# Fitting a minibinder to a Brasilonema effector-associated domain

The starting design is a 75-residue helical minibinder that lays its second and third helices against an effector-associated domain-containing protein from Brasilonema.

Target sequence, possibly a single domain of that protein: MWGITGSQSSAQQKPTELWFNGDRLQQFHKALLSAFPTTAKLKQMVRFKLDENLEAIAGGANHSEVVSNLIEWADAEGRLEELLTAARKDNPGNPALKRFDEQMRGG

Starting binder: MSLEELRAIIEIFKREGVSAEEIRAFARLLRGYYRENRGSPEGEEYRRLVREAYRLLRERFREERARRAAAAAAQ

Predicted complex (target, then binder):
């Protein structure tokens, strides 16, 4: 006879629900600008942590626009959490990115 | 624009030699439709088109880069 086991609970909220708060996406944009203040630094992180070519997926007239397009790419691909994880691994000491990551983990 | 019109545009882009830059601009437009329709069946259709546009964009960008690299190596 099977024993009854409780369901395993996740320590994290569903990423989709958290990411569709407009303030959260804006905060992510600011955090990425802080952690990767140049397109060259952002390109390196995207290449080495996500195996993507930033120039292919996110163009823009300026760096802020490039970051915005990267976030929107990740949203459409369902890779926002992966992007956050990659950015944190590449720049673990950045305070804005650390604070944002902590907020997304529930607080 | 209607979903059918947006689908038709992406099929034209596949058939014709549309530049990576133009595909990127179109993907940006499609993302707008996705954002405005999140949580609906139409929103999921827009999201599928966004993913298809990015697939085409990566393919076209790789082709353009290969052509430039080949031209540079021939110097």
């Amino acid at each position: 006879m099977w024993g009854i086991t409780g369901s395993q609970s996740s320590a994290q909220q569903k990423p989709t629900e958290l990411w569709f708060n407009g303030d959260r996406l804006q905060q992510f944009h600011k955090a990425l600008l802080s952690a990767f203040p140049t397109t060259a630094k952002l390109k390196q992180m995207v290449r080495f942590k996500l195996d993507e070519n930033l120039e292919a997926i996110a163009g823009g007239a300026n760096h802020s626009e490039v970051v915005s397009n990267l976030i929107e790419w990740a949203d459409a691909e369902g890779r926002l959490e992966e992007l956050l994880t990659a950015a944190r691994k590449d720049n673990p000491g950045n305070p804005a990115l650390k604070r944002f990551d902590e907020q997304m983990r529930g607080g | 624009m209607s979903l059918e019109e947006l689908r038709a545009i992406i099929e034209i882009f596949k058939r014709e030699g549309v530049s990576a830059e133009e595909i990127r601009a179109f993907a940006r437009l499609l993302r707008g439709y996705y954002r405005e329709n999140r949580g609906s069946p139409e929103g999921e259709e827009y999201r599928r088109l966004v993913r298809e546009a990015y697939r085409l964009l990566r393919e076209r960008f790789r082709e353009e880069r290969a052509r430039r690299a080949a031209a540079a190596a021939a110097q």

On binder helix 2, R31 and R35 form salt bridges with target E72, and R38 in the following loop pairs with target D75. Helix 3 rests V50, Y54 and F61 on target A76, W73 and A56, respectively.

Every structure and outcome here comes from computer prediction, with nothing measured at the bench. Each candidate is made from, and compared with, the best design so far: the incumbent. Swaps always name binder residues.

## The surface around target D75 and A76

Binder R47, on helix 3, hydrogen-bonds to the backbone of target D75 and A76. Is R47K a swap you would regret ordering?

Result: Probably, since predicted binding gets worse. The candidate has no reliable placement on the target. Lysine keeps the charge, so the likely loss is arginine's longer, forked tip, which can reach two backbone carbonyls at once.

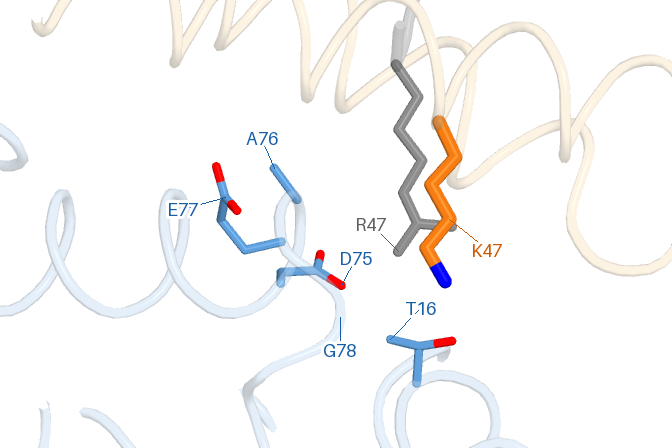
R47K beside target D75, A76 and E77, with the old side chain gray, the new one orange and target residues blue. In every panel, a dashed line is a polar contact in that particular model; the text counts only contacts that most of the models share.

Binder R28 grazes target G59, E65 and N69; R38 touches target F20 and pairs with D75; F61 lies on target N53, E55 and A56. Does R28E/R38E/F61D weaken or strengthen the association?

Result: It weakens it in the prediction, and no dependable pose emerges. Three new negative charges facing an acidic surface probably repel it, though their individual shares are unknown.

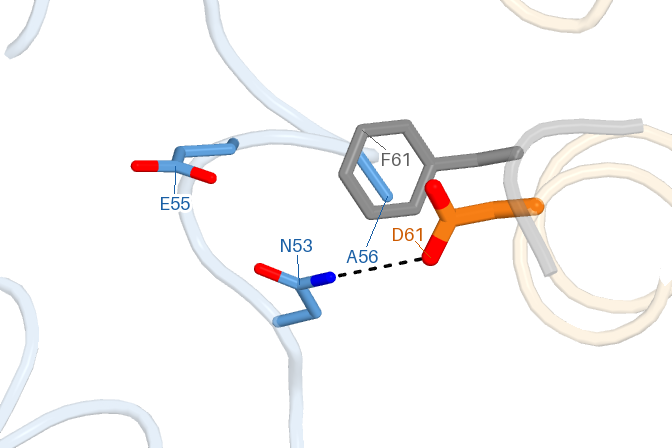
F61D with target N53, E55 and A56.

Binder R31, on helix 2, hydrogen-bonds to target N69 and pairs with E72, while R38 meets target F20 and D75. Should R31Y/R38L bind worse than the incumbent?

Result: No, it is predicted to bind far better, and it becomes the incumbent. Y31 packs against target E72 and D75 and hydrogen-bonds to D75, while L38 finds no lasting partner. Binder R35 leaves target E72 for D75 and the F20 backbone, R28 bonds to target N69, and R58 loses its salt bridge to target E77. Thinning a cluster of arginines may let the remaining ones settle better, but neither swap can be credited alone.

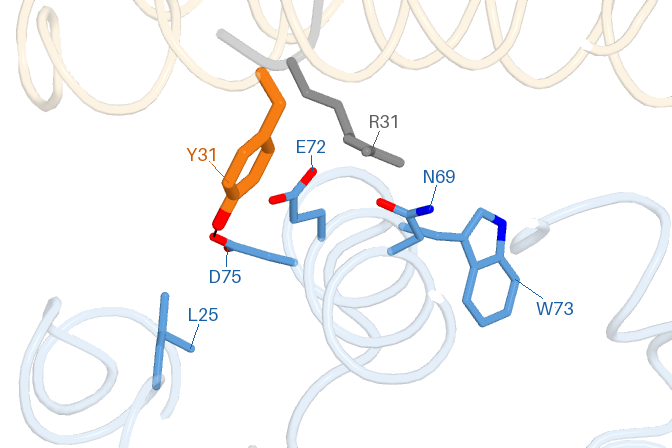
R31Y among target N69, E72, W73 and D75.

## Helix 3, from target E55 to W73

Binder F61, toward the end of helix 3, rests on target E55 and A56. What is your verdict on F61Y: tighter, looser or the same?

Result: Tighter, as modelled, so Y61 joins Y31 and L38 in the incumbent. The ring keeps its packing and the added hydroxyl hydrogen-bonds to target E55. That bond plausibly outweighs two losses nearby: binder R24's bond to the target E55 backbone and L57's packing against target A56.

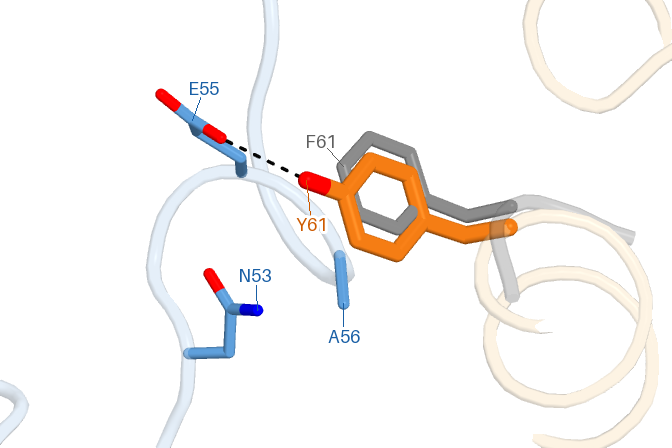
F61Y with target N53, E55 and A56.

One turn earlier, binder L57 now only brushes target A56 and I57. Is L57R a downgrade?

Result: No, it is essentially a lateral move in predicted binding, and the incumbent stays. R57 hydrogen-bonds to the backbone of target E55 and A56. Binder R24 also pairs with target E65, and Y54 bonds to the target N69 backbone. These additions do not explain the flat outcome, although polar groups do pay a price for leaving water.

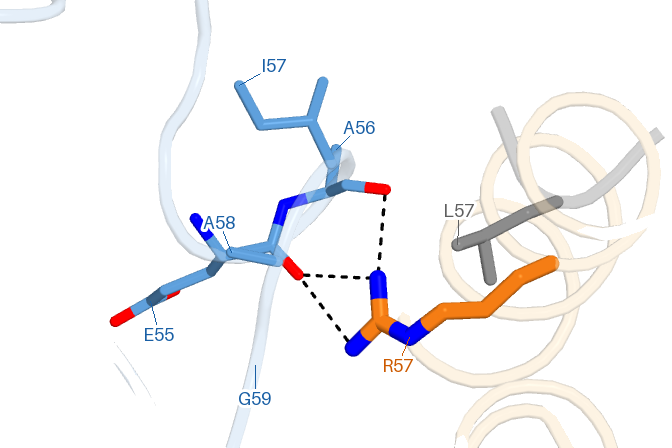
L57R beside target E55, A56, I57 and A58.

Binder Y54, midway along helix 3, lies against target W73. What verdict would you give Y54F?

Result: Unfavourable, as predicted binding goes down. F54 still meets target W73 and adds I57 and E72, while binder R24 bonds to the target G59 backbone. The contacts offer no clear reason. The hydroxyl may matter, since it reaches the target N69 backbone in the L57R candidate.

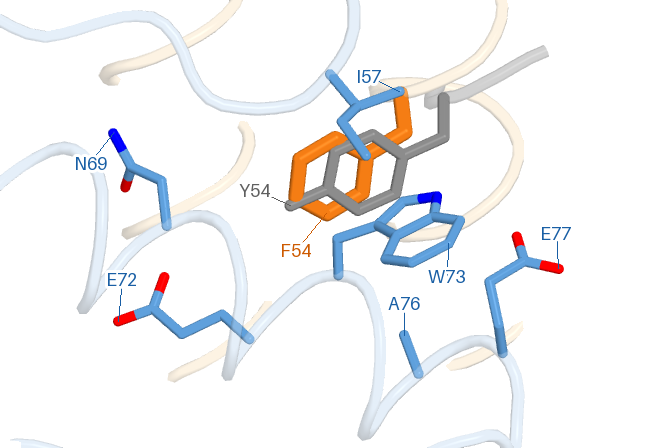
Y54F among target I57, N69, E72 and W73.

## The stretch from target E72 to E77

Binder Y31 packs against target E72 and D75 and bonds to the latter. L38 skims target E17, and R51 on helix 3 hydrogen-bonds to the target E77 backbone. Would you regret ordering Y31W/L38V/R51A?

Result: Very likely, because predicted binding gets far worse, with no trustworthy pose. Tryptophan lacks tyrosine's hydroxyl and alanine cannot make arginine's bond, so either loss could contribute, as could the valine.

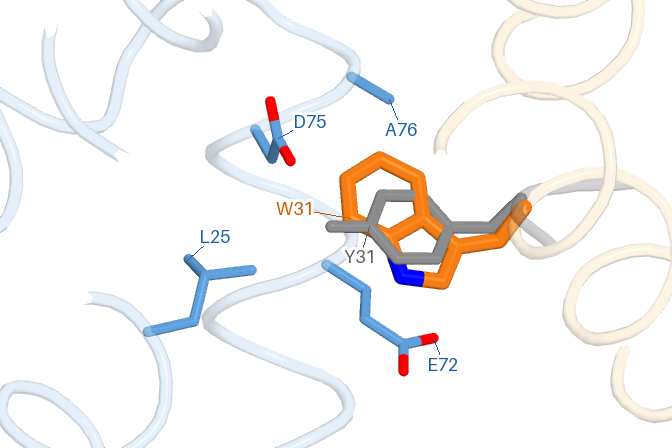
Y31W near target E72, D75 and A76, with the variant laid onto the earlier design's pose.

Binder V50, on helix 3, sits against target A76. Does V50W weaken or strengthen the association?

Result: It weakens it sharply in the prediction, leaving the binder without a settled position. Valine against alanine suggests a close fit between helices, with too little room for tryptophan's double ring.

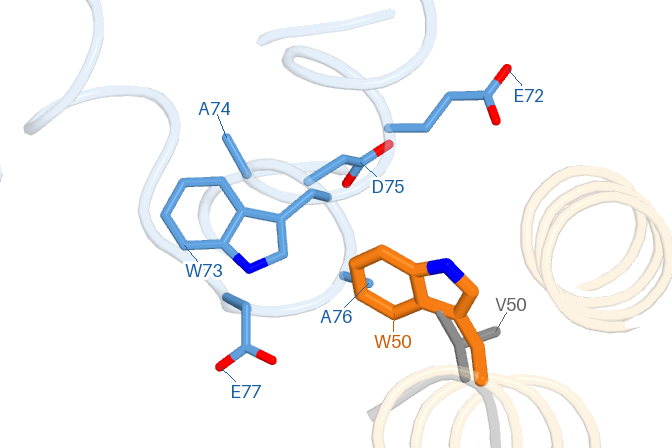
V50W near target W73, D75 and A76, with the variant laid onto the earlier design's pose.

Binder E44, early in helix 3, lies near the like-charged target E17, and Y54 rests on target W73. Should E44Y/Y54F bind worse than the incumbent?

Result: Yes, far worse by prediction. Y44 makes no consistent contact, F54 touches target E72 and W73, and binder R28 stops packing against target N69. Y54F alone costs less, so E44Y seems to add harm despite removing a repulsion. The contacts do not make clear why.

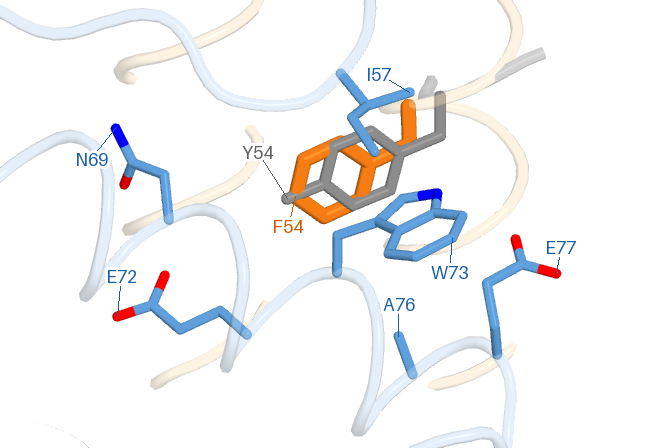
Y54F among target E72, W73 and A76.

Binder R51 donates a hydrogen bond to the target E77 backbone. Is R51K tighter, looser or the same?

Result: Looser, as computed. K51 only grazes target A76 and E77, and the bond is gone. As at binder position 47, arginine's reach and shape appear to supply something that charge alone cannot.

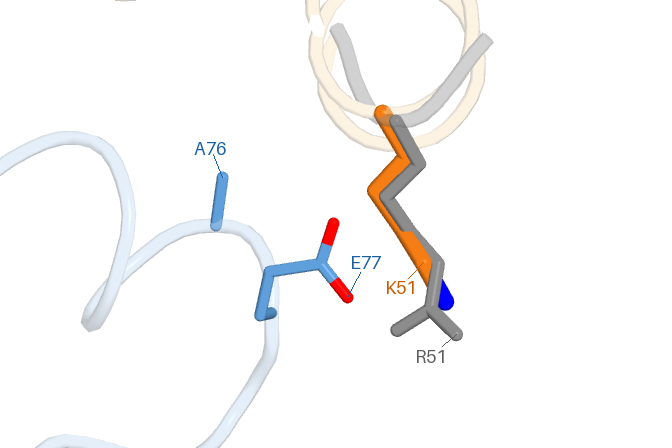
R51K beside target A76 and E77.

## Across both binding helices

Binder R28 pairs with target E65 and leans on N69, R47 touches target A76 and bonds to its backbone, and Y54 meets target W73. Would R28H/R47L/Y54M count as a downgrade?

Result: Yes, a large predicted one, with no credible pose. Leucine cannot make R47's bond, histidine is short and mostly neutral, and methionine has no ring. Earlier single swaps show that positions 47 and 54 are sensitive, but the blame here cannot be divided.

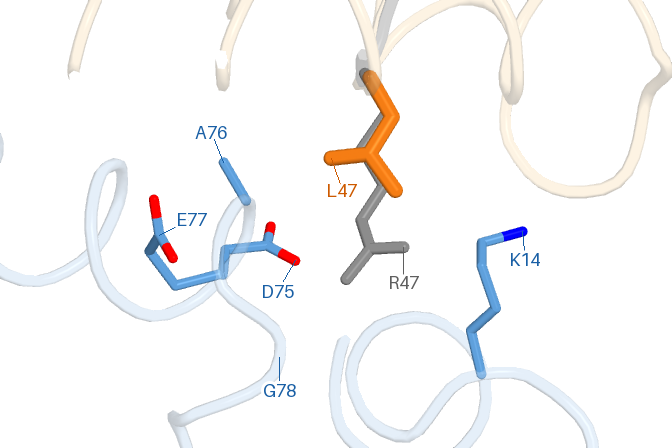
R47L near target D75, A76 and E77, with the variant laid onto the earlier design's pose.

Binder Y31 engages target E72 and D75, E44 sits near target E17, and L57 lightly touches target A56 and I57. How would you judge Y31K/E44A/L57K?

Result: Strongly unfavourable for predicted binding, and the placement becomes uncertain. Extra positive charge evidently does not guarantee a fit to this acidic surface. Losing Y31's ring and hydroxyl is a plausible cause, although that swap is not isolated.

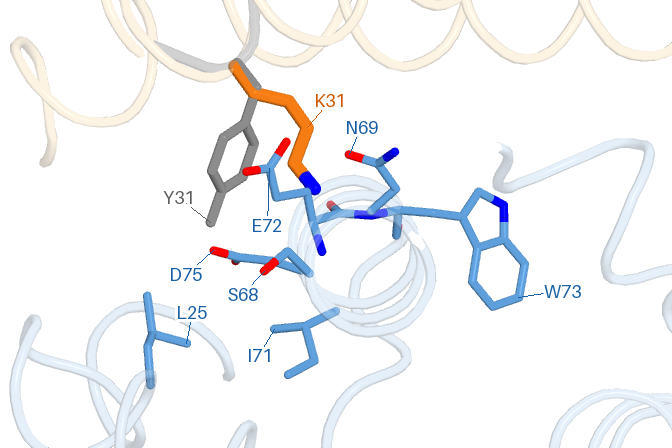
Y31K near target N69, E72 and D75, with the variant laid onto the earlier design's pose.

Binder R47 holds the target A76 backbone, Y54 contacts target W73, and L57 lies at the edge of target A56 and I57. Is R47W/Y54Q/L57I an order you would regret?

Result: Probably, as modelled binding falls steeply and no convincing pose remains. The candidate gives up both R47's forked hydrogen-bond donor and Y54's ring, and either may account for much of the drop.

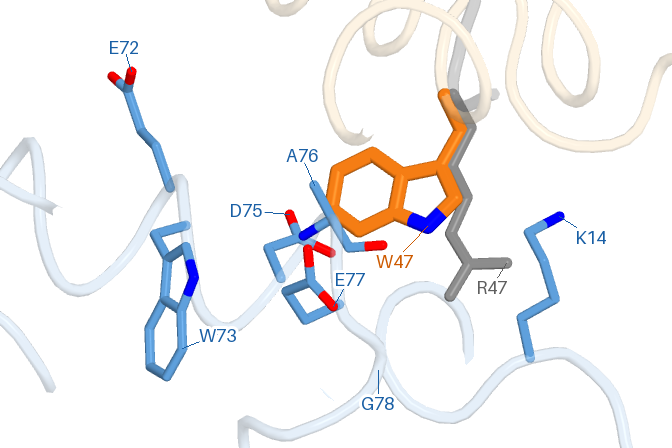
R47W near target D75, A76 and E77, with the variant laid onto the earlier design's pose.

Consider binder R51 again, with its bond to the target E77 backbone. Does R51F weaken or strengthen the association?

Result: It weakens it greatly in the prediction. The binder adopts a different pose, with F51 against target G59. Phenylalanine's side chain cannot donate the bond, which suggests that R51 helps fix the binder's position.

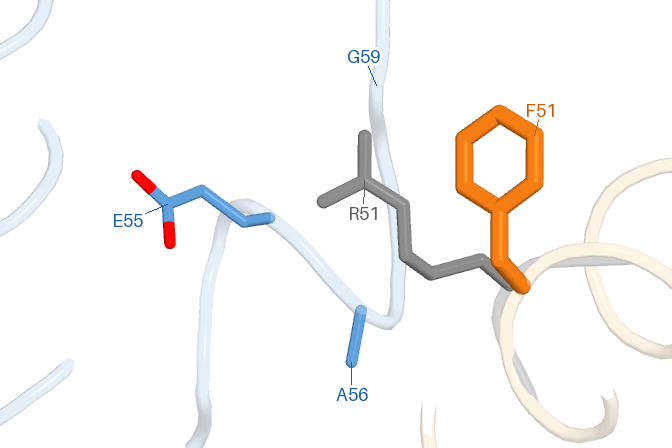
R51F with target E55, A56 and G59, with the old binder laid onto the new pose.

## Helix 2 and its neighbours

Binder R35 both pairs with target D75 and hydrogen-bonds to the target F20 backbone. Should R35K bind worse than the incumbent?

Result: Yes, it is expected to bind worse. K35 keeps the salt bridge but loses the backbone bond. Lysine's single amino group apparently cannot serve both partners.

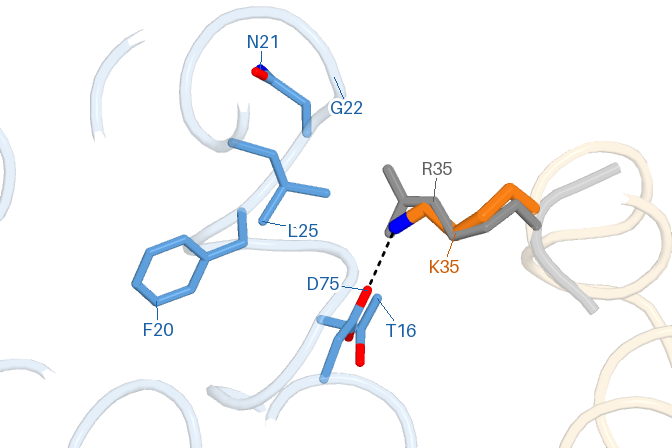
R35K with target F20, N21 and D75.

Binder R24, on helix 2, lies against target G59; R35 links target F20 and D75; L57 skims target A56 and I57. Is R24M/R35Y/L57M tighter, looser or the same?

Result: Much looser, as predicted, with no well-defined pose. Tyrosine cannot form R35's salt bridge, making it a reasonable suspect given R35K, though the methionines may contribute.

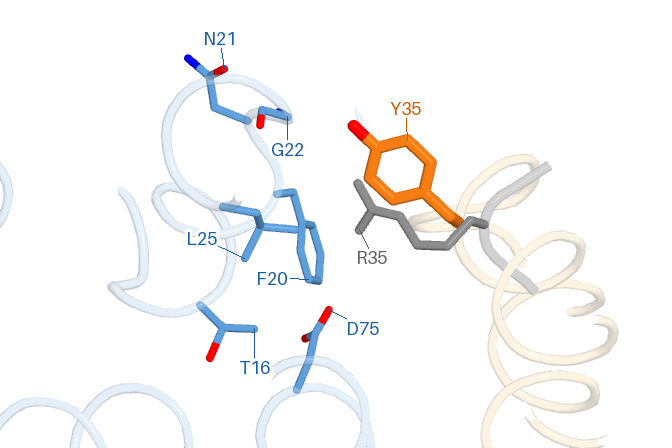
R35Y with target F20, N21 and D75.

Binder R24 touches target G59, R28 meets target E65 and N69, and L57 just reaches target A56 and I57. Should R24L/R28K/L57R be considered a downgrade?

Result: No, it is a predicted upgrade and becomes the incumbent. L24 packs against target G59 and N69, and K28 hydrogen-bonds to N69 in place of the E65 salt bridge. R57 bonds to the target E55 and A56 backbone and touches A58. Binder Y54 gains a bond to the target N69 backbone, and R58 rests on target A56. Since L57R alone is neutral, the gain probably needs one or both helix 2 swaps, perhaps working with R57.

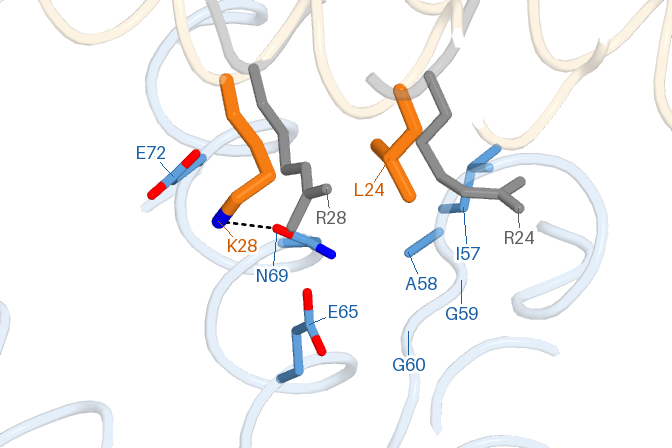
R28K and R24L near target G59, E65 and N69.

## What this target wants

That last candidate is the best overall, carrying R24L/R28K/R31Y/R38L/L57R/F61Y. It is predicted to bind far better than the start, with a confidently modelled interface.

Final binder: MSLEELRAIIEIFKREGVSAEEILAFAKLLYGYYRENLGSPEGEEYRRLVREAYRLRRERYREERARRAAAAAAQ

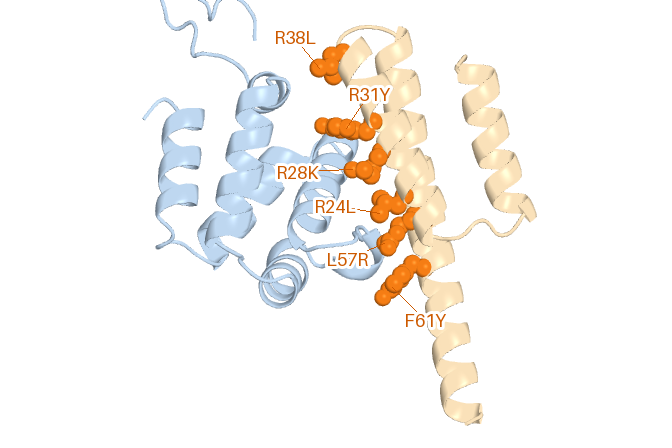
The final complex, with the target pale blue, the binder pale orange and the side chains that differ from the start as orange spheres.

The predictions favor arginine at binder positions 35, 47 and 51, where it can reach the target's backbone at F20, A76 and E77 or pair with D75 and E77. Lysine falls short at each. They also favor tyrosines that both pack and hydrogen-bond: Y54 by target W73 and N69, Y61 on target E55 and A56, and Y31 on target E72 and D75. Position 50 appears to need a small nonpolar side chain against target A76.

Binder L24, K28 and R57 suit the region around target A56, G59 and N69, and L38 ends up against target F20. Like Y31, however, these enter the final design only in groups, so their separate value is uncertain.

The predictions argue against adding several acidic residues to the binding face, putting bulk at position 50, removing the hydroxyl from Y54, and trading the arginines at 35, 47 and 51 for side chains that merely match their charge or size.